# A nanobody against a phage head-to-tail stopper

Our starting design is a nanobody set against an extended stretch of the head-to-tail stopper from an unclassified Caudoviricetes phage. Every structure and binding effect here is a computed estimate that experiments would have to confirm.

Target: MLTSTTTRERIELVPGVPQLDSYGEPTTSHIFDPSRASRITRAKLARPSSSLREVEGFTLADNEAVLIVLRRFRPEGPYRIRADGVIWEPVSDPIVRQSLASGILTAVKLQTTPARPA

Starting nanobody: DVQLQASGGGSVQAGGSLRLSCVASQNLSRFYYLGWYRQVPGSQRERVALIDDDKTYYAGSVEGRFTISRDNAKNSIYLQMNNLKPEDSAVYYCRAISSKSYWGQGTQVTVSS

In silico complex, binder last:
Amino acid sequence: MLTSTTTRERIELVPGVPQLDSYGEPTTSHIFDPSRASRITRAKLARPSSSLREVEGFTLADNEAVLIVLRRFRPEGPYRIRADGVIWEPVSDPIVRQSLASGILTAVKLQTTPARPA
Amino acid sequence: DVQLQASGGGSVQAGGSLRLSCVASQNLSRFYYLGWYRQVPGSQRERVALIDDDKTYYAGSVEGRFTISRDNAKNSIYLQMNNLKPEDSAVYYCRAISSKSYWGQGTQVTVSS
């Protein structure tokens, strides 16, 4: 059940680019390069409220949200989600669900840290 | 799966030029890094040249003599090798890196005095 009060924000996939060592070999470290970001269509960001803490089977803290994509969504490798100027880190695997009412959707639990004052 | 086919190796006298080609079975836009490596028997494979979008990186021993380039329409990467020296003799491998790493089969370059 999609209960989000989303702002129809632009939601983007920011892929993780592996860093290379001095021999040119990929490491486990990644840089999340905004210049490679791509829009995720048919996507919504569901955030918790004082009256709604469970979305798509996840219980959400204030710094958490659920990405909901109305199709199968399975990024290759590490990634981040950029939405409305905020960078979100996925903290769950994508969970694909089938529903007679809404068809296929994918849910991913996201986290971010509070912004620091400048 | 990704396949890389390298070609263009051969024998040349010192001071000569060769151009290596590598054709990928998929669009190059899938990859974060594209490069050329070389290996002399008994040594570790070394990075010769790498391209990251429009930025290029070269081993110090080849800088100024070798140029890496790409043609996205042909799914191809190239290594232009000028002013070749005997120490450039090796098997040259193309490589494409995304979340996984893919290698071509190699092409022999032999530079004689």
């Amino acid at each position: 059940m999609l209960t989000s009060t989303t702002t129809r924000e632009r939601i983007e996939l920011v892929p993780g680019v592996p860093q290379l060592d001095s021999y040119g070999e990929p490491t486990t470290s990644h840089i999340f390069d905004p210049s490679r970001a791509s829009r995720i269509t048919r996507a919504k960001l569901a955030r918790p409220s004082s009256s709604l803490r469970e979305v798509e089977g996840f219980t959400l803290a204030d710094n958490e949200a659920v990405l909901i994509v109305l199709r199968r969504f399975r990024p290759e490798g590490p990634y981040r989600i950029r939405a409305d100027g905020v960078i979100w880190e996925p903290v769950s695997d994508p969970i694909v669900r089938q529903s007679l009412a809404s068809g296929i959707l994918t849910a991913v639990k996201l986290q971010t840290t509070p912004a620091r004052p400048a | 799966d990704v396949q890389l086919q390298a070609s263009g190796g051969g024998s040349v006298q010192a001071g000569g030029s060769l151009r290596l080609s590598c054709v990928a079975s998929q669009n190059l836009s899938r990859f974060y890094y594209l490069g050329w490596y070389r290996q002399v028997p008994g040594s570790q494979r070394e990075r010769v040249a790498l391209i990251d979008d429009d930025k290029t990186y070269y081993a110090g021993s080849v800088e100024g003599r070798f140029t890496i380039s790409r043609d996205n329409a042909k799914n191809s990467i190239y290594l232009q090798m000028n002013n070749l020296k005997p120490e450039d003799s090796a098997v040259y491998y193309c490589r494409a890196i995304s979340s996984k790493s893919y290698w071509g089969q190699g092409t022999q370059v032999t530079v004689s005095s």

Numbering runs sequentially along each chain, without an antibody scheme. In CDR1, the binder's Y32 and Y33 lie against target V17 and P18, while framework Y37 and R47 meet target G24. Salt bridges join binder R30 to target E76, binder D53 to target R36, and binder R95 to target E25. Each variant is compared with the parent sequence, the best design up to that point.

## The salt bridges and the CDR1 aromatics

We begin with R30L and R95L together, and predicted affinity falls sharply. Leucine cannot pair with target E76 or E25 as the arginines do, and the model finds no reliable placement for the binder. Losing those charges is a plausible cause, though we cannot divide the blame.

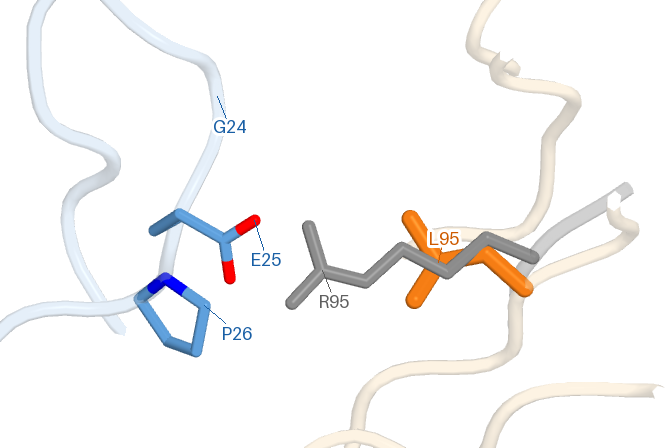
R95L beside target G24, E25 and P26, with the old side chain gray, the new one orange and target residues blue. Here and below, any dashes link polar atoms that lie close in one sampled model; the text follows the consensus of the predictions, so the two can differ.

The pair Y32N and L50F is predicted to be strongly deleterious. Y32 covers target V17, P18 and R36, whereas L50 in CDR2 only grazes target L20. Asparagine gives up a broad ring and phenylalanine adds bulk, and either might explain why the binding mode becomes uncertain.

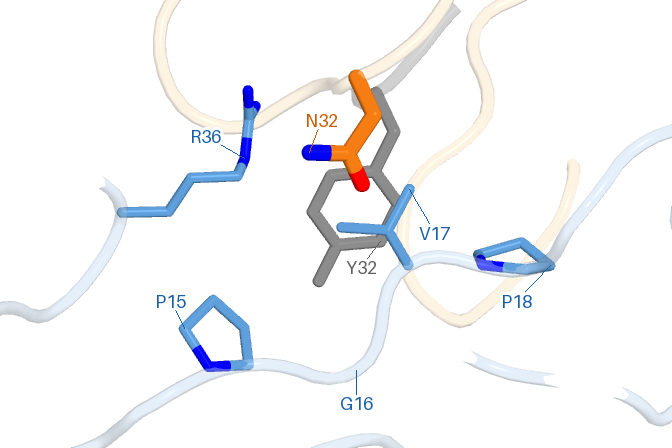
Y32N with target V17, P18 and R36.

With Y33W and D53G, predicted affinity rises. Tryptophan keeps the tyrosine's hydrogen bond to the target P18 backbone and its contact with V17 and L20, and binder Y32 now reaches target P15. Glycine, in CDR2, gives up the salt bridge to target R36, so that pairing appears dispensable here. Both mutations enter the parent sequence, their separate contributions unknown.

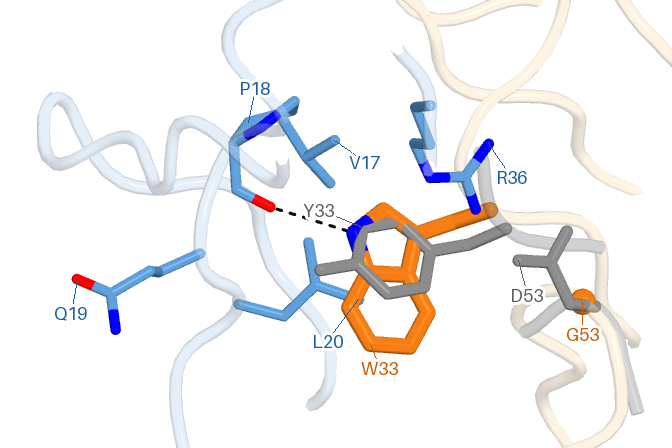
Y33W and D53G with target V17, P18, L20 and R36.

## CDR3 and its neighbors

S99Y, in CDR3, is predicted to be neutral. Serine already rests against target E76, and tyrosine adds a hydrogen bond to that same residue. An exposed hydrogen bond may gain little over bonding to water. We keep serine.

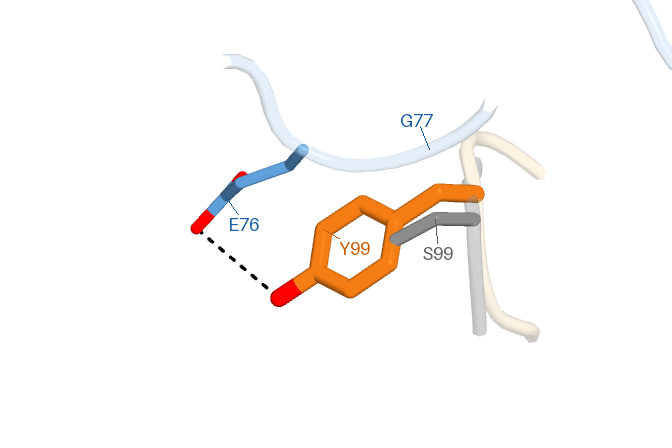
S99Y with target E76 and G77.

Combining Y32E with S98L brings a steep fall in predicted affinity. Binder Y32 lies over target P15, V17 and P18, with S98 just brushing P18, and the variant has no dependable docked position. A carboxylate probably suits this nonpolar patch poorly, although the larger leucine could also interfere.

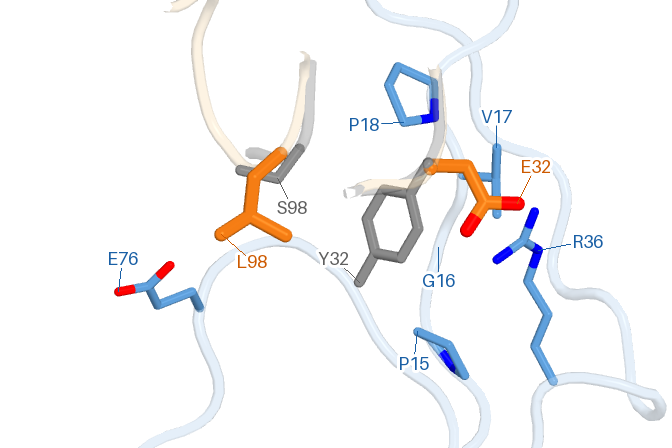
Y32E and S98L, laid onto the parent's pose, with target P15, V17 and P18.

I97R alone is predicted to be highly deleterious. This CDR3 isoleucine sits lightly among target P18, L20, G24 and P26, and with arginine the model cannot settle on an arrangement. A long, charged side chain likely fits badly in such nonpolar surroundings.

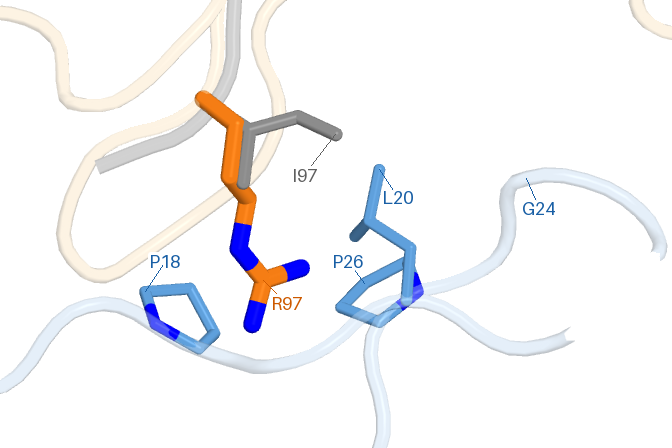
I97R, laid onto the parent's pose, with target P18, L20, G24 and P26.

Next come R95T and S98N, and predicted affinity falls. R95 both pairs with target E25 and hydrogen-bonds to the G24 backbone; threonine makes no lasting contact, and N98 only skims target P18 and P26. The binder's framework shifts from target G24 toward Y23, and S99 leaves target E76. This suggests that R95 helps hold the binder in register, though it is not changed alone.

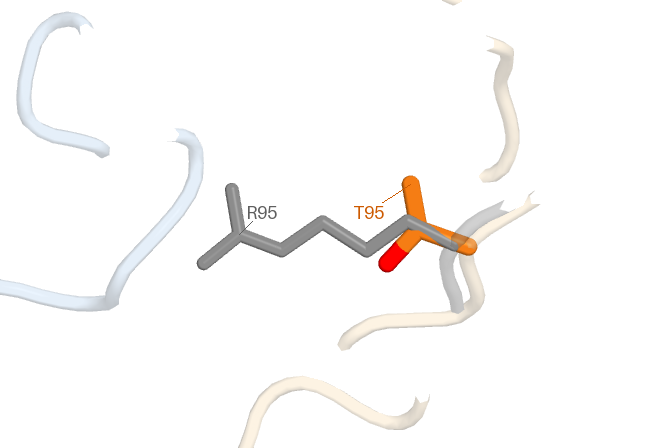
R95T, with the parent laid onto the new pose and no target residue near enough to draw.

## Around target P18, R36 and E76

Y32F together with D52S is predicted to be beneficial. Phenylalanine covers target P15, V17 and P18 as tyrosine does, so the hydroxyl seems unnecessary. In CDR2, serine replaces the aspartate's salt bridge to target R36 with a hydrogen bond. The contacts do not reveal which change helps, and both are carried forward.

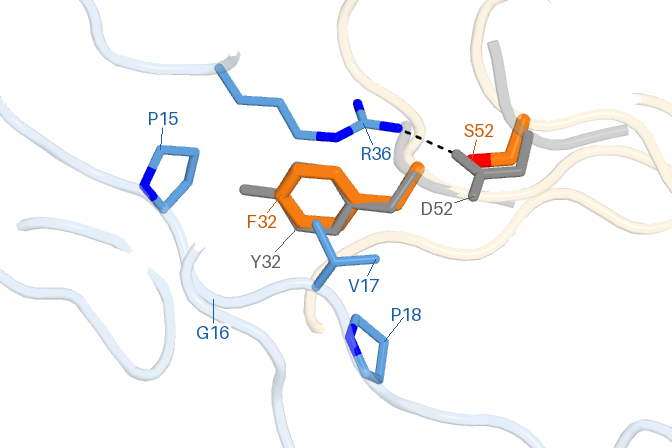
Y32F and D52S with target P15, V17, P18 and R36.

We return to S99Y on this new parent, and predicted affinity rises. Where serine contacts only target E76, tyrosine now lies along G16, E76, G77 and P78 and hydrogen-bonds to the G16 backbone. Binder F32 also gains a backbone hydrogen bond to target R36, and I97 settles against target L20. The same mutation was neutral earlier, so the changes at 32 and 52 may let the ring seat differently. Y99 joins the parent sequence.

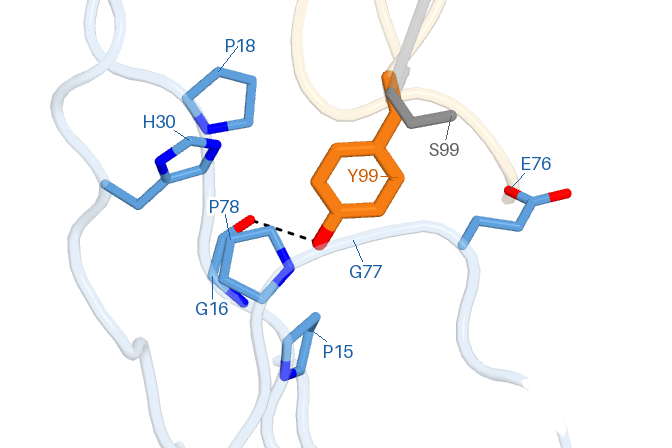
S99Y with target G16, E76, G77 and P78.

For F32V with L50F, the predicted effect is severely deleterious. In the parent, F32 spans target P15, V17, P18 and R36, and L50 rests on target L20; the variant yields no trustworthy complex. Valine may be too short to cover the patch, or phenylalanine too large at 50. L50F has only appeared alongside loss of the ring at 32, so its own effect stays unknown.

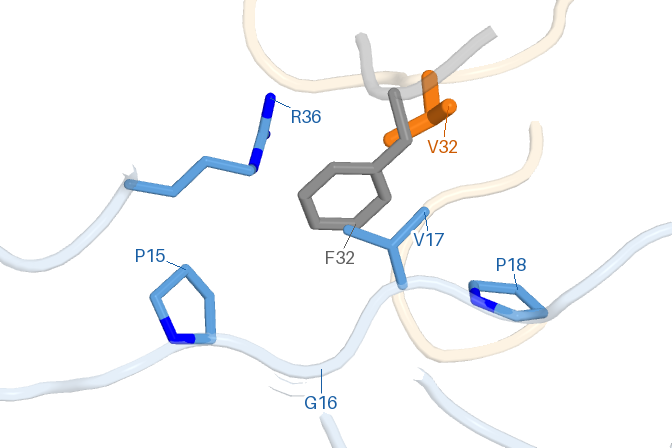
F32V with target P15, V17, P18 and R36.

S52E leaves predicted affinity essentially unchanged. Glutamate turns the hydrogen bond with target R36 into a salt bridge and also touches V17. The cost of stripping water from the charges may offset their attraction, and serine stays.

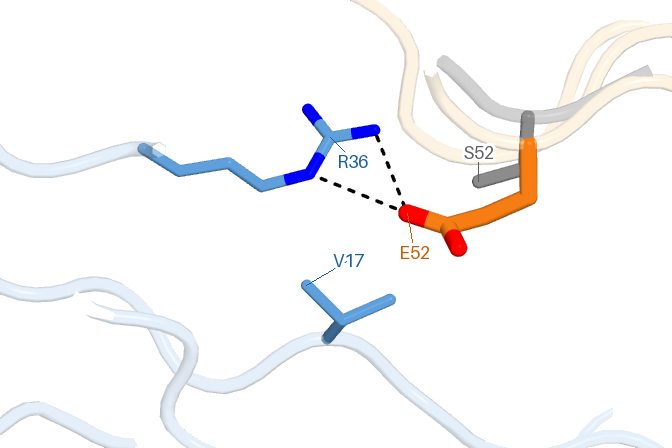
S52E with target V17 and R36.

S52T is likewise predicted to be neutral. Threonine offers target R36 a hydroxyl just as serine does, and its extra methyl group adds no apparent contact. The parent stands.

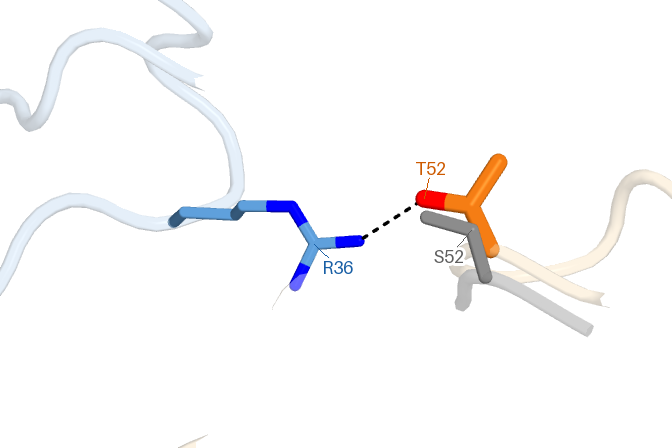
S52T with target R36.

## Target G24 and E25

Now R95I, on its own: predicted affinity falls a long way. Isoleucine loses the salt bridge to target E25 and the hydrogen bond to G24, which it scarcely reaches. Binder Y37 also loses its bond to G24, and F32 lets go of target R36. New contacts from binder R47 to target D21, and from Y99 to target P18 and H30, do not compensate. This single change supports the idea that arginine anchors the binder on this loop.

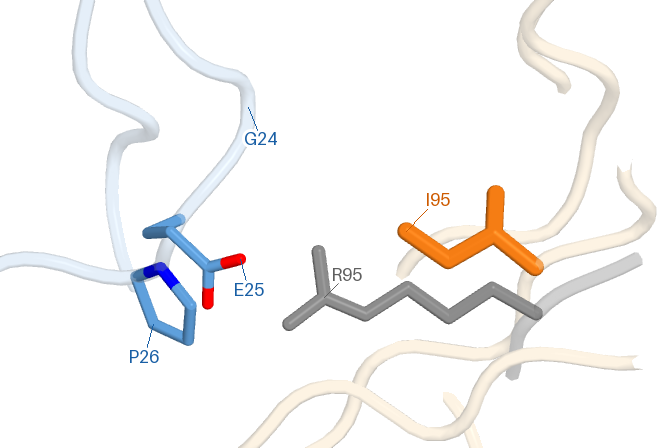
R95I with target G24, E25 and P26.

## The strand and the E76 loop

The combination of S52D and Y99E is predicted to be strongly deleterious. Aspartate restores a salt bridge to target R36, but glutamate at 99 abandons target G16, G77 and P78 and puts a negative charge beside E76. Since an acid at 52 was tolerated in S52E, the lost ring and charge repulsion at 99 are the likelier causes.

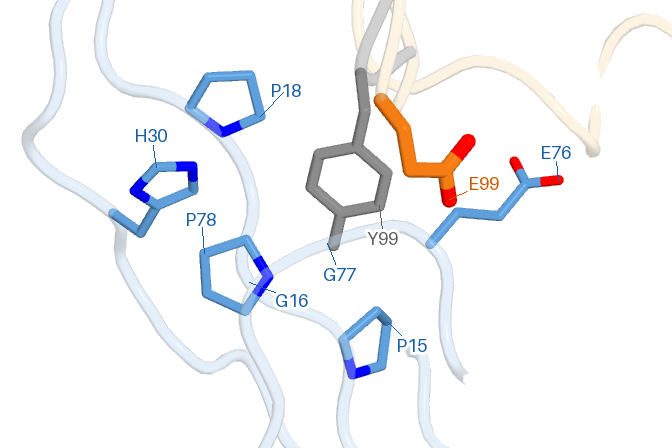
Y99E with target G16, E76, G77 and P78.

Reverting with W33Y makes no real difference to predicted affinity. Both rings hydrogen-bond to the target P18 backbone and lie against L20. Tyrosine adds contact with V17, and amid other small shifts binder I97 slips off target L20. Either ring seems adequate, and we retain tryptophan.

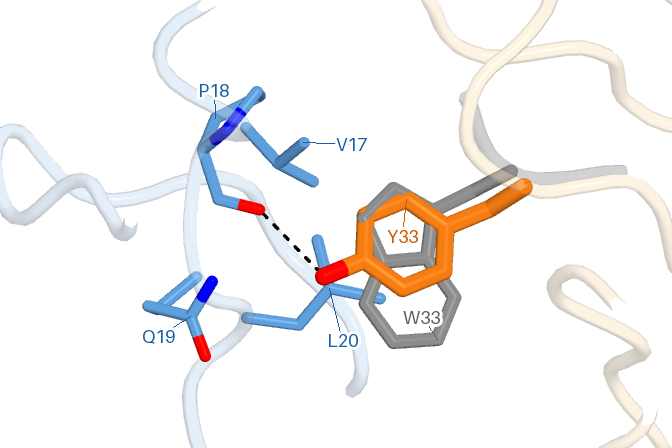
W33Y with target V17, P18 and L20.

When W33Y is paired with Y99F, predicted affinity falls. Y33 contacts the target as before, and I97 again leaves L20. F99, lacking a hydroxyl, loses the hydrogen bond to target G16 and keeps only its contact with E76. As W33Y alone is neutral, the loss points to Y99F: the hydroxyl probably holds the ring against G16, G77 and P78.

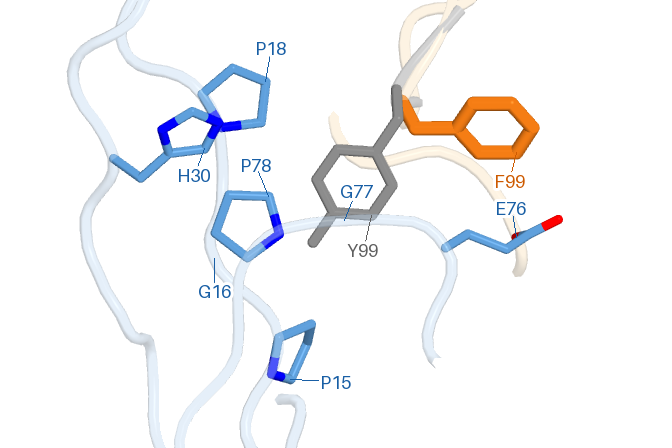
Y99F with target G16, E76, G77 and P78.

## The whole interface

The best design carries Y32F, Y33W, D52S, D53G and S99Y. Its predicted affinity is far higher than that of the starting design, though the modelled interface is only moderately confident.

Final nanobody: DVQLQASGGGSVQAGGSLRLSCVASQNLSRFFWLGWYRQVPGSQRERVALISGDKTYYAGSVEGRFTISRDNAKNSIYLQMNNLKPEDSAVYYCRAISYKSYWGQGTQVTVSS

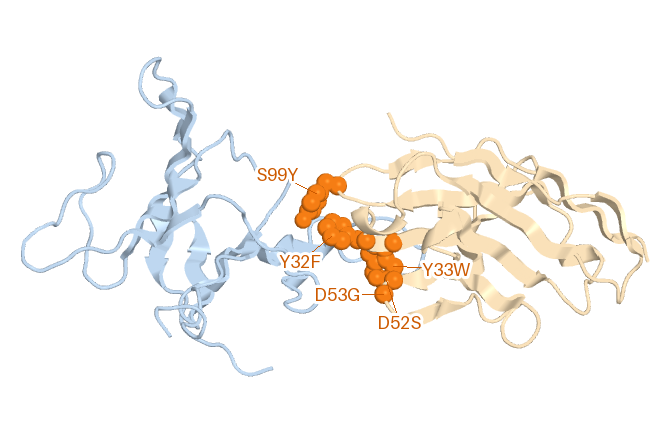
The final complex, with the target pale blue, the binder pale orange and side chains that differ from the start as orange spheres.

What does this target want? Along its P15 to L20 stretch, the predictions favor aromatic cover: phenylalanine at binder position 32, and tryptophan or tyrosine at 33 to hydrogen-bond with the P18 backbone. Binder L50 and I97 supply aliphatic contact with target L20. The predictions also favor arginine at 95, engaging target G24 and E25 with support from framework Y37, and, alongside F32 and S52, tyrosine at 99 to link target G16 with the E76 loop. Position 52 is permissive, with serine, threonine or glutamate all meeting target R36, and 53 needs no charge.

The predictions argue against replacing R95 with a short uncharged residue, putting arginine at 97, or removing the hydroxyl at 99. On the evidence of paired mutations, they also discourage giving up the ring at 32 or placing an acid at 99, next to target E76.